# Interface mutations in a nanobody against a PIN domain protein

The target is a PIN domain-containing protein from Chloroflexota.

Target sequence: MNDRPPIFVDTGPWIGLMDPRDQWRNDAEREMATLNQQGRILVTTNWVLAEAYTGLVDRISRAAIARLRAMVYESSLIKVVRIDEFIEIAAWRKFLRYDDKDVSMTDCTSFAVMEQFGLNMAFTFDEHFRQVGFLALPQIDQE

The binder is a 113-residue nanobody, numbered sequentially rather than by an antibody scheme.

Starting sequence: QVQLVESGGGLVQPGRSLRLSCAASGYSYSYFLAAWYRQAPGKQRELVASIWDNGYTNYADSVKGRFTISRDNGKNTVYLQMNSLKPEDTAVYYCNVGVSEYWGQGTQVTVSS

Predicted structure:
Amino acid sequence: MNDRPPIFVDTGPWIGLMDPRDQWRNDAEREMATLNQQGRILVTTNWVLAEAYTGLVDRISRAAIARLRAMVYESSLIKVVRIDEFIEIAAWRKFLRYDDKDVSMTDCTSFAVMEQFGLNMAFTFDEHFRQVGFLALPQIDQE
Amino acid sequence: QVQLVESGGGLVQPGRSLRLSCAASGYSYSYFLAAWYRQAPGKQRELVASIWDNGYTNYADSVKGRFTISRDNGKNTVYLQMNSLKPEDTAVYYCNVGVSEYWGQGTQVTVSS
């Protein structure tokens, strides 16, 4: 049975995959390899990618950042959702509502995309995804 | 450049069915996500159903079990089969293809006795 909802990919995994010195490097590589072996559709956003490029600007070369972009847009398994005005407004409402958490506006656009399109699982190292009710990969240890 | 034309709306009695169509014209029906939204007077536009290019679907809770989204890539068309219609389904229905800015002009569905 093909019960394979797409997996949302957050900023942290993109940075971890591209910067050899990132604290999440090994976890990001292992989880991405697993997802690729499973043939999973991966979903990210143009806002997440912009955040990743910005976070990488002082860590790796611009040429390497350009290769990340090329890899993402050339893959048949990676889909980039463009944040339009409709999604941005939904995200803004979440941003105002989550004033008791340290969530970014980019996170809120990711939550809005996931909620609107029925995605329940994210590849992320950000605890906020679990806090707002999503499942996260890599799985962390139970108890 | 993509143009979207919704059709299939109308006035129907509760319990009846309608099938909405969204024909995409222009170049290539290659968008990976298609969706139907609706907007009732005085309410926010809401997602009704979505379908990904791998066949994964998602539905608003209010329509699960009654509505079915499908796509025919050979005809560049997305469908919404609406069964067991209720008055609260009354709205203008809009299609959107490829999570981009492309929207149709909408088709009115009215469910009334």
């Amino acid at each position: 049975m093909n019960d394979r909802p797409p997996i949302f990919v957050d900023t942290g995994p993109w940075i971890g995959l591209m910067d050899p010195r990132d604290q999440w490097r090994n976890d990001a590589e292992r989880e991405m390899a697993t997802l690729n072996q499973q043939g999973r559709i991966l979903v990210t956003t143009n806002w997440v990618l912009a955040e990743a490029y910005t976070g990488l600007v002082d860590r790796i070369s611009r040429a390497a950042i350009a290769r990340l972009r090329a890899m993402v847009y050339e893959s048949s398994l990676i889909k980039v959702v463009r944040i339009d005005e409709f999604i941005e407004i939904a995200a803004w409402r979440k941003f105002l509502r989550y004033d008791d958490k340290d969530v970014s506006m980019t996170d809120c656009t990711s939550f809005a995309v996931m909620e609107q399109f029925g995605l329940n699982m994210a590849f992320t190292f950000d605890e906020h995804f679990r806090q707002v009710g999503f499942l996260a990969l890599p799985q962390i240890d139970q108890e | 450049q993509v143009q979207l034309v919704e059709s299939g709306g109308g006035l129907v009695q509760p319990g009846r069915s309608l099938r909405l169509s969204c024909a995409a014209s222009g170049y290539s029906y290659s968008y990976f996500l298609a969706a139907w939204y609706r907007q009732a007077p005085g309410k926010q536009r809401e997602l009704v159903a979505s379908i990904w290019d791998n066949g994964y679907t998602n539905y608003a809770d209010s329509v699960k079990g009654r509505f079915t989204i499908s796509r025919d890539n050979g005809k560049n068309t997305v469908y919404l089969q609406m069964n067991s219609l209720k008055p609260e389904d009354t709205a203008v229905y809009y299609c959107n293809v490829g999570v981009s800015e492309y929207w149709g002009q909408g088709t009115q569905v009215t469910v009334s006795s």

The site on the target comprises a strand (Lys79 to Val81), a helical surface (Phe86, Arg93, Gln116 and Phe117) and loops that include Pro5 and Pro6. Each candidate is made from, and compared with, the best design so far, called the reference. All structures and changes in binding are computed, not measured.

## CDR1 and CDR3 along the target strand

The first candidate mutates binder Phe32 to Trp in CDR1, where the phenyl ring lies against target Lys79, Val80 and Val81. The mutation appears to impair predicted binding and is dropped. The complex cannot be modelled reliably, so no contacts explain the loss.

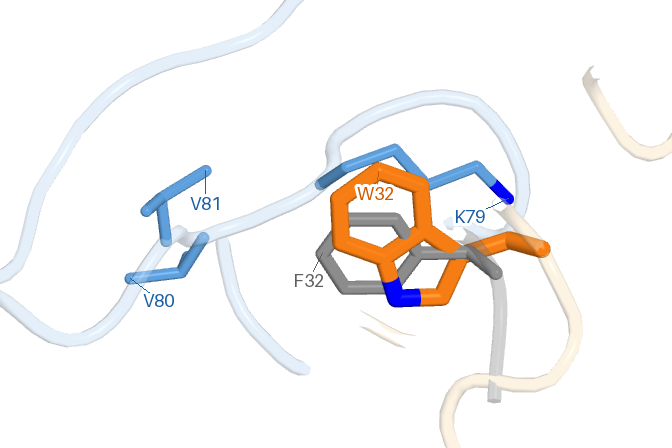
Phe32 to Trp beside target Lys79, Val80 and Val81, with the old side chain gray, the new one orange and target residues blue. Throughout, dashed lines are the polar contacts of just the one model drawn; the description keeps to bonds found in a majority of the models.

In CDR3, binder Glu101, which only grazes target Arg82, becomes Asn. With this mutation, the binder is predicted to bind more avidly, and it becomes the reference. Asn101 just reaches target Asp84, and binder Tyr56 gains packing against target Gly118. Removing a negative charge near Asp84 may relieve repulsion.

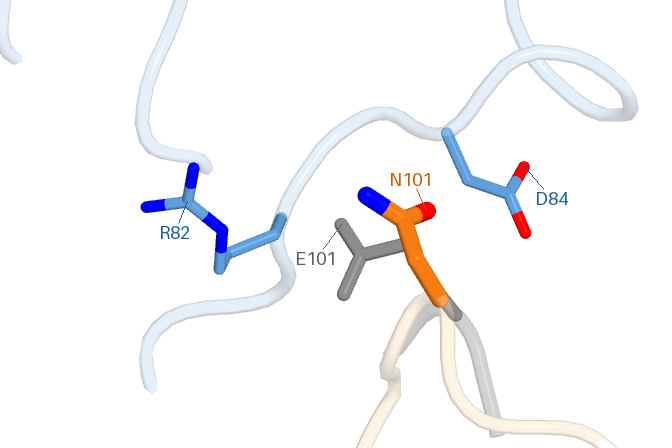
Glu101 to Asn, with target Arg82 and Asp84.

Binder Val99 rests against target Val81 and Arg82. The Val99 to Asn variant is expected to bind more strongly than the reference and replaces it. Asn99 keeps both contacts and adds hydrogen bonds to Arg82 involving the backbone of each partner. The backbone of binder Ser100 also bonds to Arg82, while binder Phe32 leaves Val81. The added bonds probably anchor CDR3 at the end of the strand.

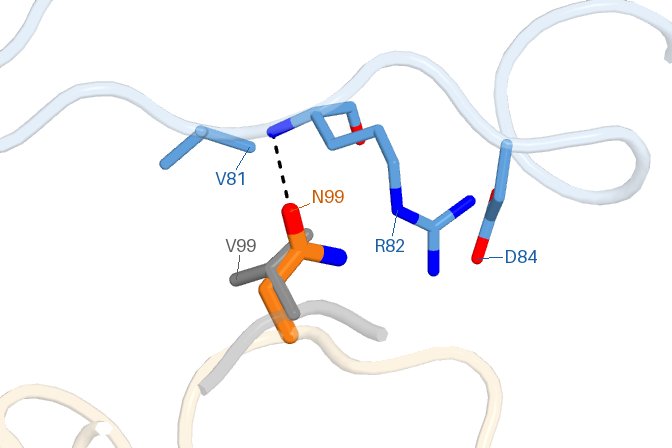
Val99 to Asn, with target Val81, Arg82 and Asp84.

Binder Ser100, with its backbone bond to target Arg82, is next changed to Lys. When this mutation is made, predicted binding drops sharply, and Ser stays. No dependable pose emerges, although repulsion between lysine and Arg82 is a plausible cause.

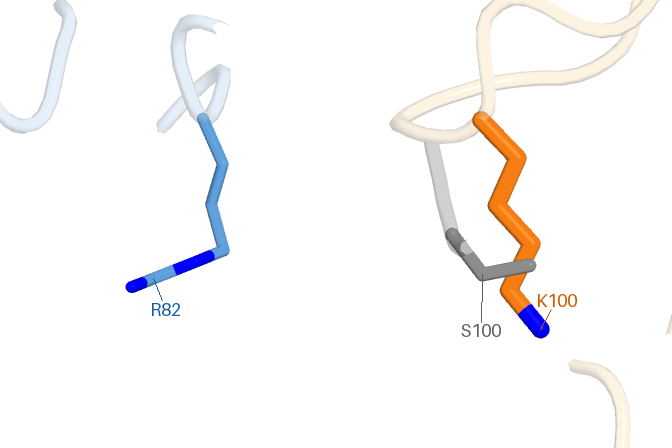
Ser100 to Lys, with target Arg82.

Binder Asn99 to Tyr replaces the residue that contacts target Val81 and hydrogen-bonds to Arg82. The mutation appears to impair modelled binding severely and is discarded. The binder's placement becomes uncertain; a position that accepts Val and Asn may lack room for an aromatic ring.

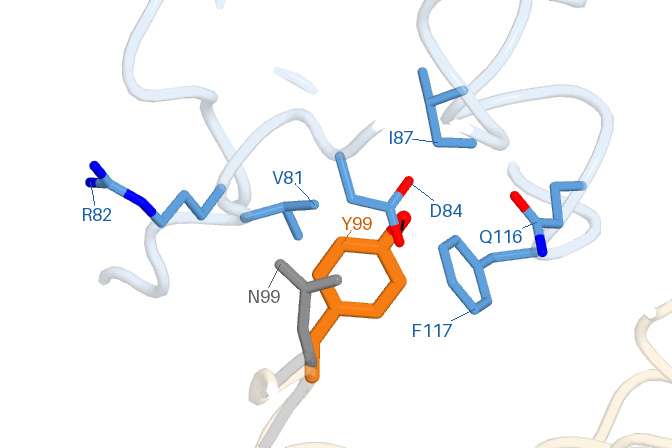
Asn99 to Tyr among target Val81, Arg82, Asp84, Ile87, Gln116 and Phe117.

Binder Ser100, still bonded to target Arg82, is now mutated to Ile. With Ile, the binder is expected to bind less avidly, so the reference stands. Ile100 makes no lasting contact, and binder Asn99 loses its backbone bond to Arg82, although binder Trp103 meets target Phe86. The bulkier, nonpolar side chain may disturb the loop's alignment.

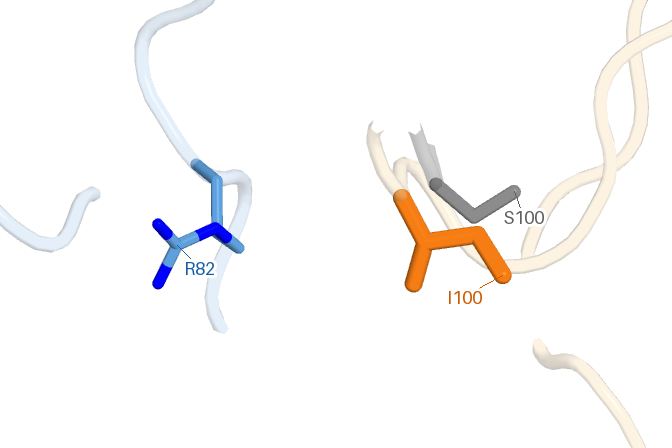
Ser100 to Ile, with target Arg82.

Binder Phe32 to Trp returns, now alongside Asn99 and Asn101, where Phe32 packs only against target Lys79. This variant shows stronger computed binding than the reference and is carried forward. Trp32 keeps the Lys79 contact. Binder Tyr56 gains a hydrogen bond to the backbone of target Phe117, while it and binder Asn58 lose packing on target Gly118. The broad indole may cover the lysine's hydrocarbon chain better, but the benefit seems to depend on the altered CDR3.

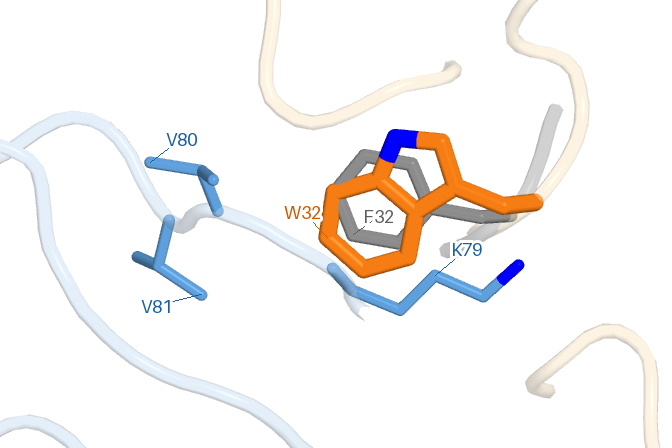
Phe32 to Trp, with target Lys79, Val80 and Val81.

Binder Ser30, which has no stable target contact, becomes Asp. When this mutation is made, predicted binding stays put, and Ser is retained. Asp30 makes no stable contact either, which probably accounts for the result in this background.

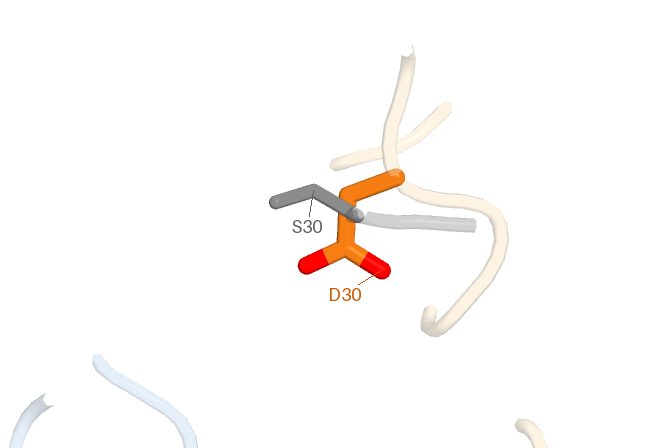
Ser30 to Asp, with no target residue near enough to draw.

Binder Ser100 to Thr adds a methyl group to the residue whose backbone bonds to target Arg82. The mutation appears to have essentially no effect on predicted binding, and the reference is unchanged. Thr100 preserves the bond, and binder Tyr56 picks up target Leu119. A small hydroxyl-bearing side chain seems to suit this position.

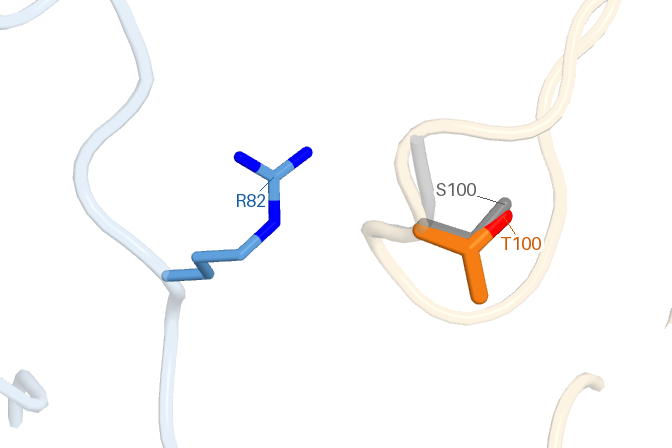
Ser100 to Thr, with target Arg82.

## CDR2 and the target's N-terminal loop

Binder Tyr56, here mutated to Met, lies against target Pro5 and Pro6 and hydrogen-bonds to the backbone of Phe117 and Gly118. With Met, the binder is predicted to bind far less avidly, so Tyr stays. Met56 still touches the prolines but forms neither bond. New bonds from binder Trp52 and Asn58 to the target backbone do not compensate, suggesting that the position needs the ring and its hydroxyl.

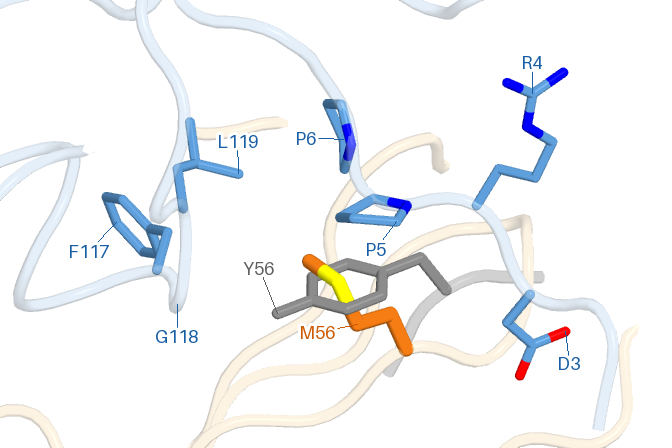
Tyr56 to Met, with target residues including Pro5, Pro6, Phe117 and Gly118.

Neighbouring binder Gly55 only brushes target Asp3. The Gly55 to Glu variant is expected to bind on par with the reference and is not retained. Glu55 has the same marginal contact, so its charge probably remains in solvent.

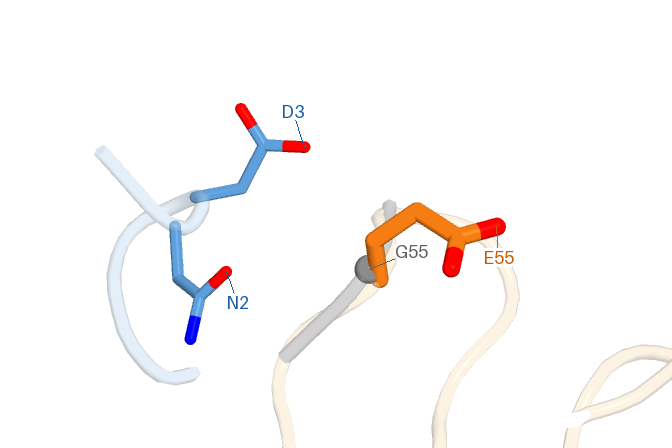
Gly55 to Glu, with target Asn2 and Asp3.

## Around target Lys79

Binder Trp32, which leans on target Lys79, becomes Tyr. When this mutation is made, computed binding goes down, and Trp is kept. Tyr32 holds Lys79 and adds a hydrogen bond to the backbone of target Val80, and binder Tyr37 bonds to target Gln116. However, binder Tyr56 loses its bond to target Phe117, and binder Asn99 its packing on target Arg82. These losses may outweigh the new bonds.

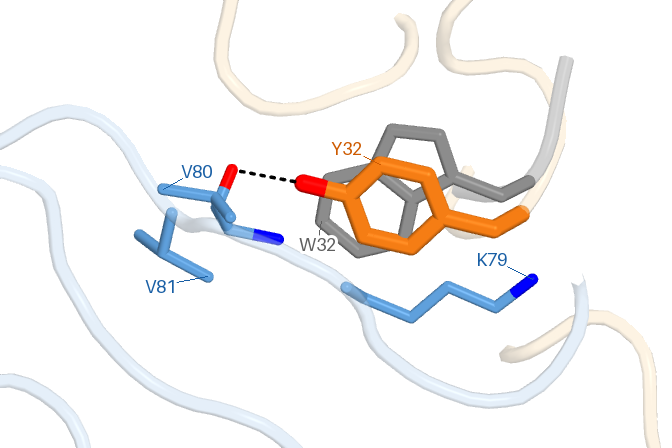
Trp32 to Tyr, with target Lys79, Val80 and Val81.

The next candidate combines binder Tyr31 to Ile, Asp53 to Glu and Ser100 to Thr. Tyr31 has no persistent target contact, Asp53 forms a salt bridge with target Lys79, and Ser100 bonds to target Arg82. The combination appears to improve predicted binding and becomes the reference. Glu53 keeps the salt bridge and also packs against target Ile41, whereas Ile31 and Thr100 make no steady contact. Binder Trp32 gains target Val81 and binder Asn54 gains target Asp3, though binder Tyr56 loses its bond to target Phe117. Glutamate's extra methylene may help, but no single mutation can be credited.

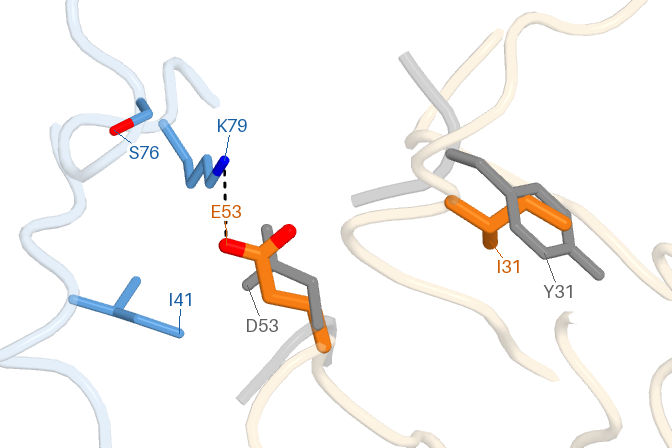
Asp53 to Glu and Tyr31 to Ile, with target Ile41, Ser76 and Lys79.

## CDR1 and the surface facing target Phe117

Binder Ala34, which does not steadily touch the target, becomes Leu. With Leu, the binder is modelled to bind far less avidly, and Ala stays. Leu34 makes no stable contact, but the pose shifts: binder Leu47 leaves target Gln116 and Phe117, and binder Ser50 leaves Phe117, which binder Trp32 now touches. The larger side chain may crowd its neighbours within the nanobody.

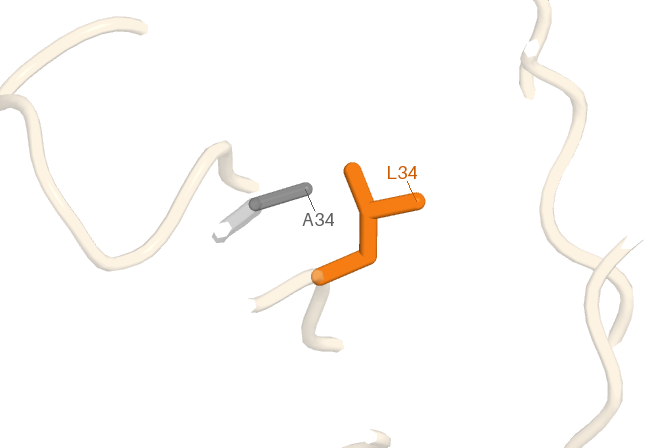
Ala34 to Leu, with no target residue close enough to show.

Binder Ser30 still lacks a stable target contact in the reference that now carries Ile31, Glu53 and Thr100. Here the Ser30 to Asp variant is predicted to bind much more weakly and is rejected. Asp30 remains disengaged, yet binder Leu47 and Ser50 lose their target packing and binder Trp32 meets target Phe117. The charge may alter CDR1 in this background, but the contacts do not show how.

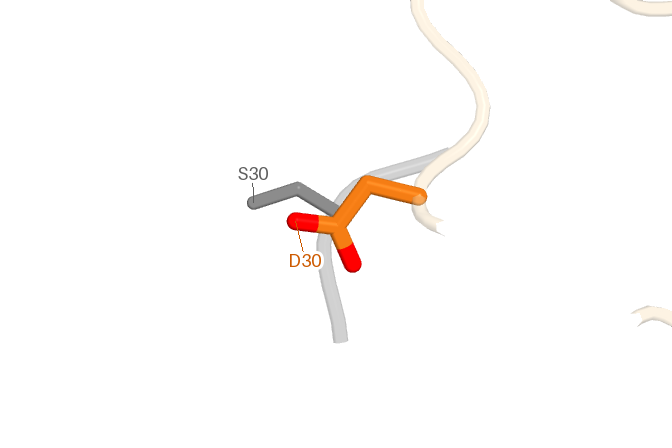
Ser30 to Asp, with no target residue within drawing range.

Another candidate joins binder Ser28 to Thr, Ala34 to Leu and Ser50 to Gly. Of the original residues, only Ser50 steadily touches the target, at Phe117. When these mutations are made, predicted binding goes down, and the reference holds. None of the new residues makes a lasting contact. The pose shifts, binder Tyr37 engages target Gln116, and binder Leu47 again loses its packing. The penalty is smaller than for Leu34 alone, perhaps because Gly50 makes room, although no variant isolates this.

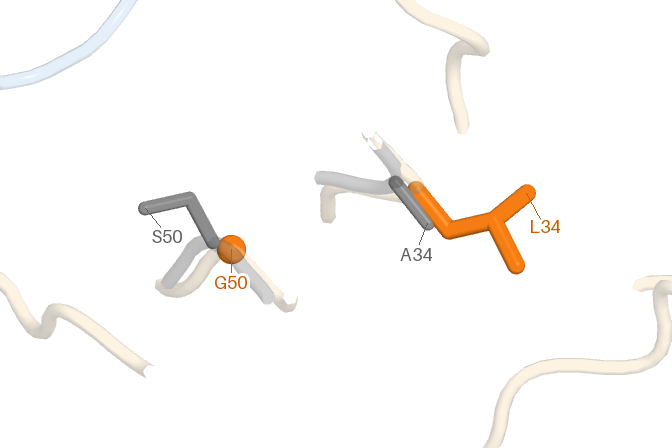
Ser50 to Gly and Ala34 to Leu, with the old binder laid onto the new pose and no target residue near enough to draw.

## The whole interface

The best design carries Tyr31 to Ile, Phe32 to Trp, Asp53 to Glu, Val99 to Asn, Ser100 to Thr and Glu101 to Asn. It is predicted to bind far better than the starting nanobody, through a confidently modelled interface.

Final sequence: QVQLVESGGGLVQPGRSLRLSCAASGYSYSIWLAAWYRQAPGKQRELVASIWENGYTNYADSVKGRFTISRDNGKNTVYLQMNSLKPEDTAVYYCNVGNTNYWGQGTQVTVSS

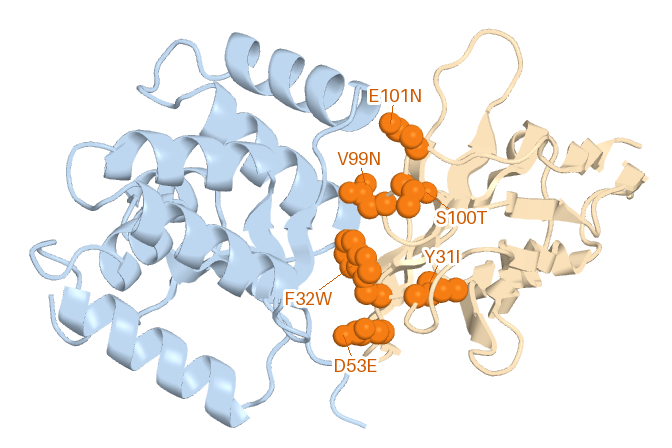
The final complex, with the target pale blue, the binder pale orange and side chains that differ from the start as orange spheres.

The predictions favor a binder that surrounds target Phe117 with Leu33, Leu47, Ser50, Trp52 and Asn58. In CDR2, Tyr56 both covers the target prolines and bonds to backbone, and an acidic residue at 53 pairs with target Lys79. In CDR3, they favor a compact, hydrogen-bonding Asn99 against target Val81 and Arg82, Ser or Thr at 100, and neutral Asn over Glu at 101. With that CDR3 in place, Trp is preferred at binder position 32.

They disfavor Tyr at binder position 99, Lys or Ile at 100, Met at 56, a bulky Leu at 34 and, in the final background, Asp at 30. Residues without direct contacts can thus matter greatly, and a mutation's predicted effect can change as the rest of the binder changes.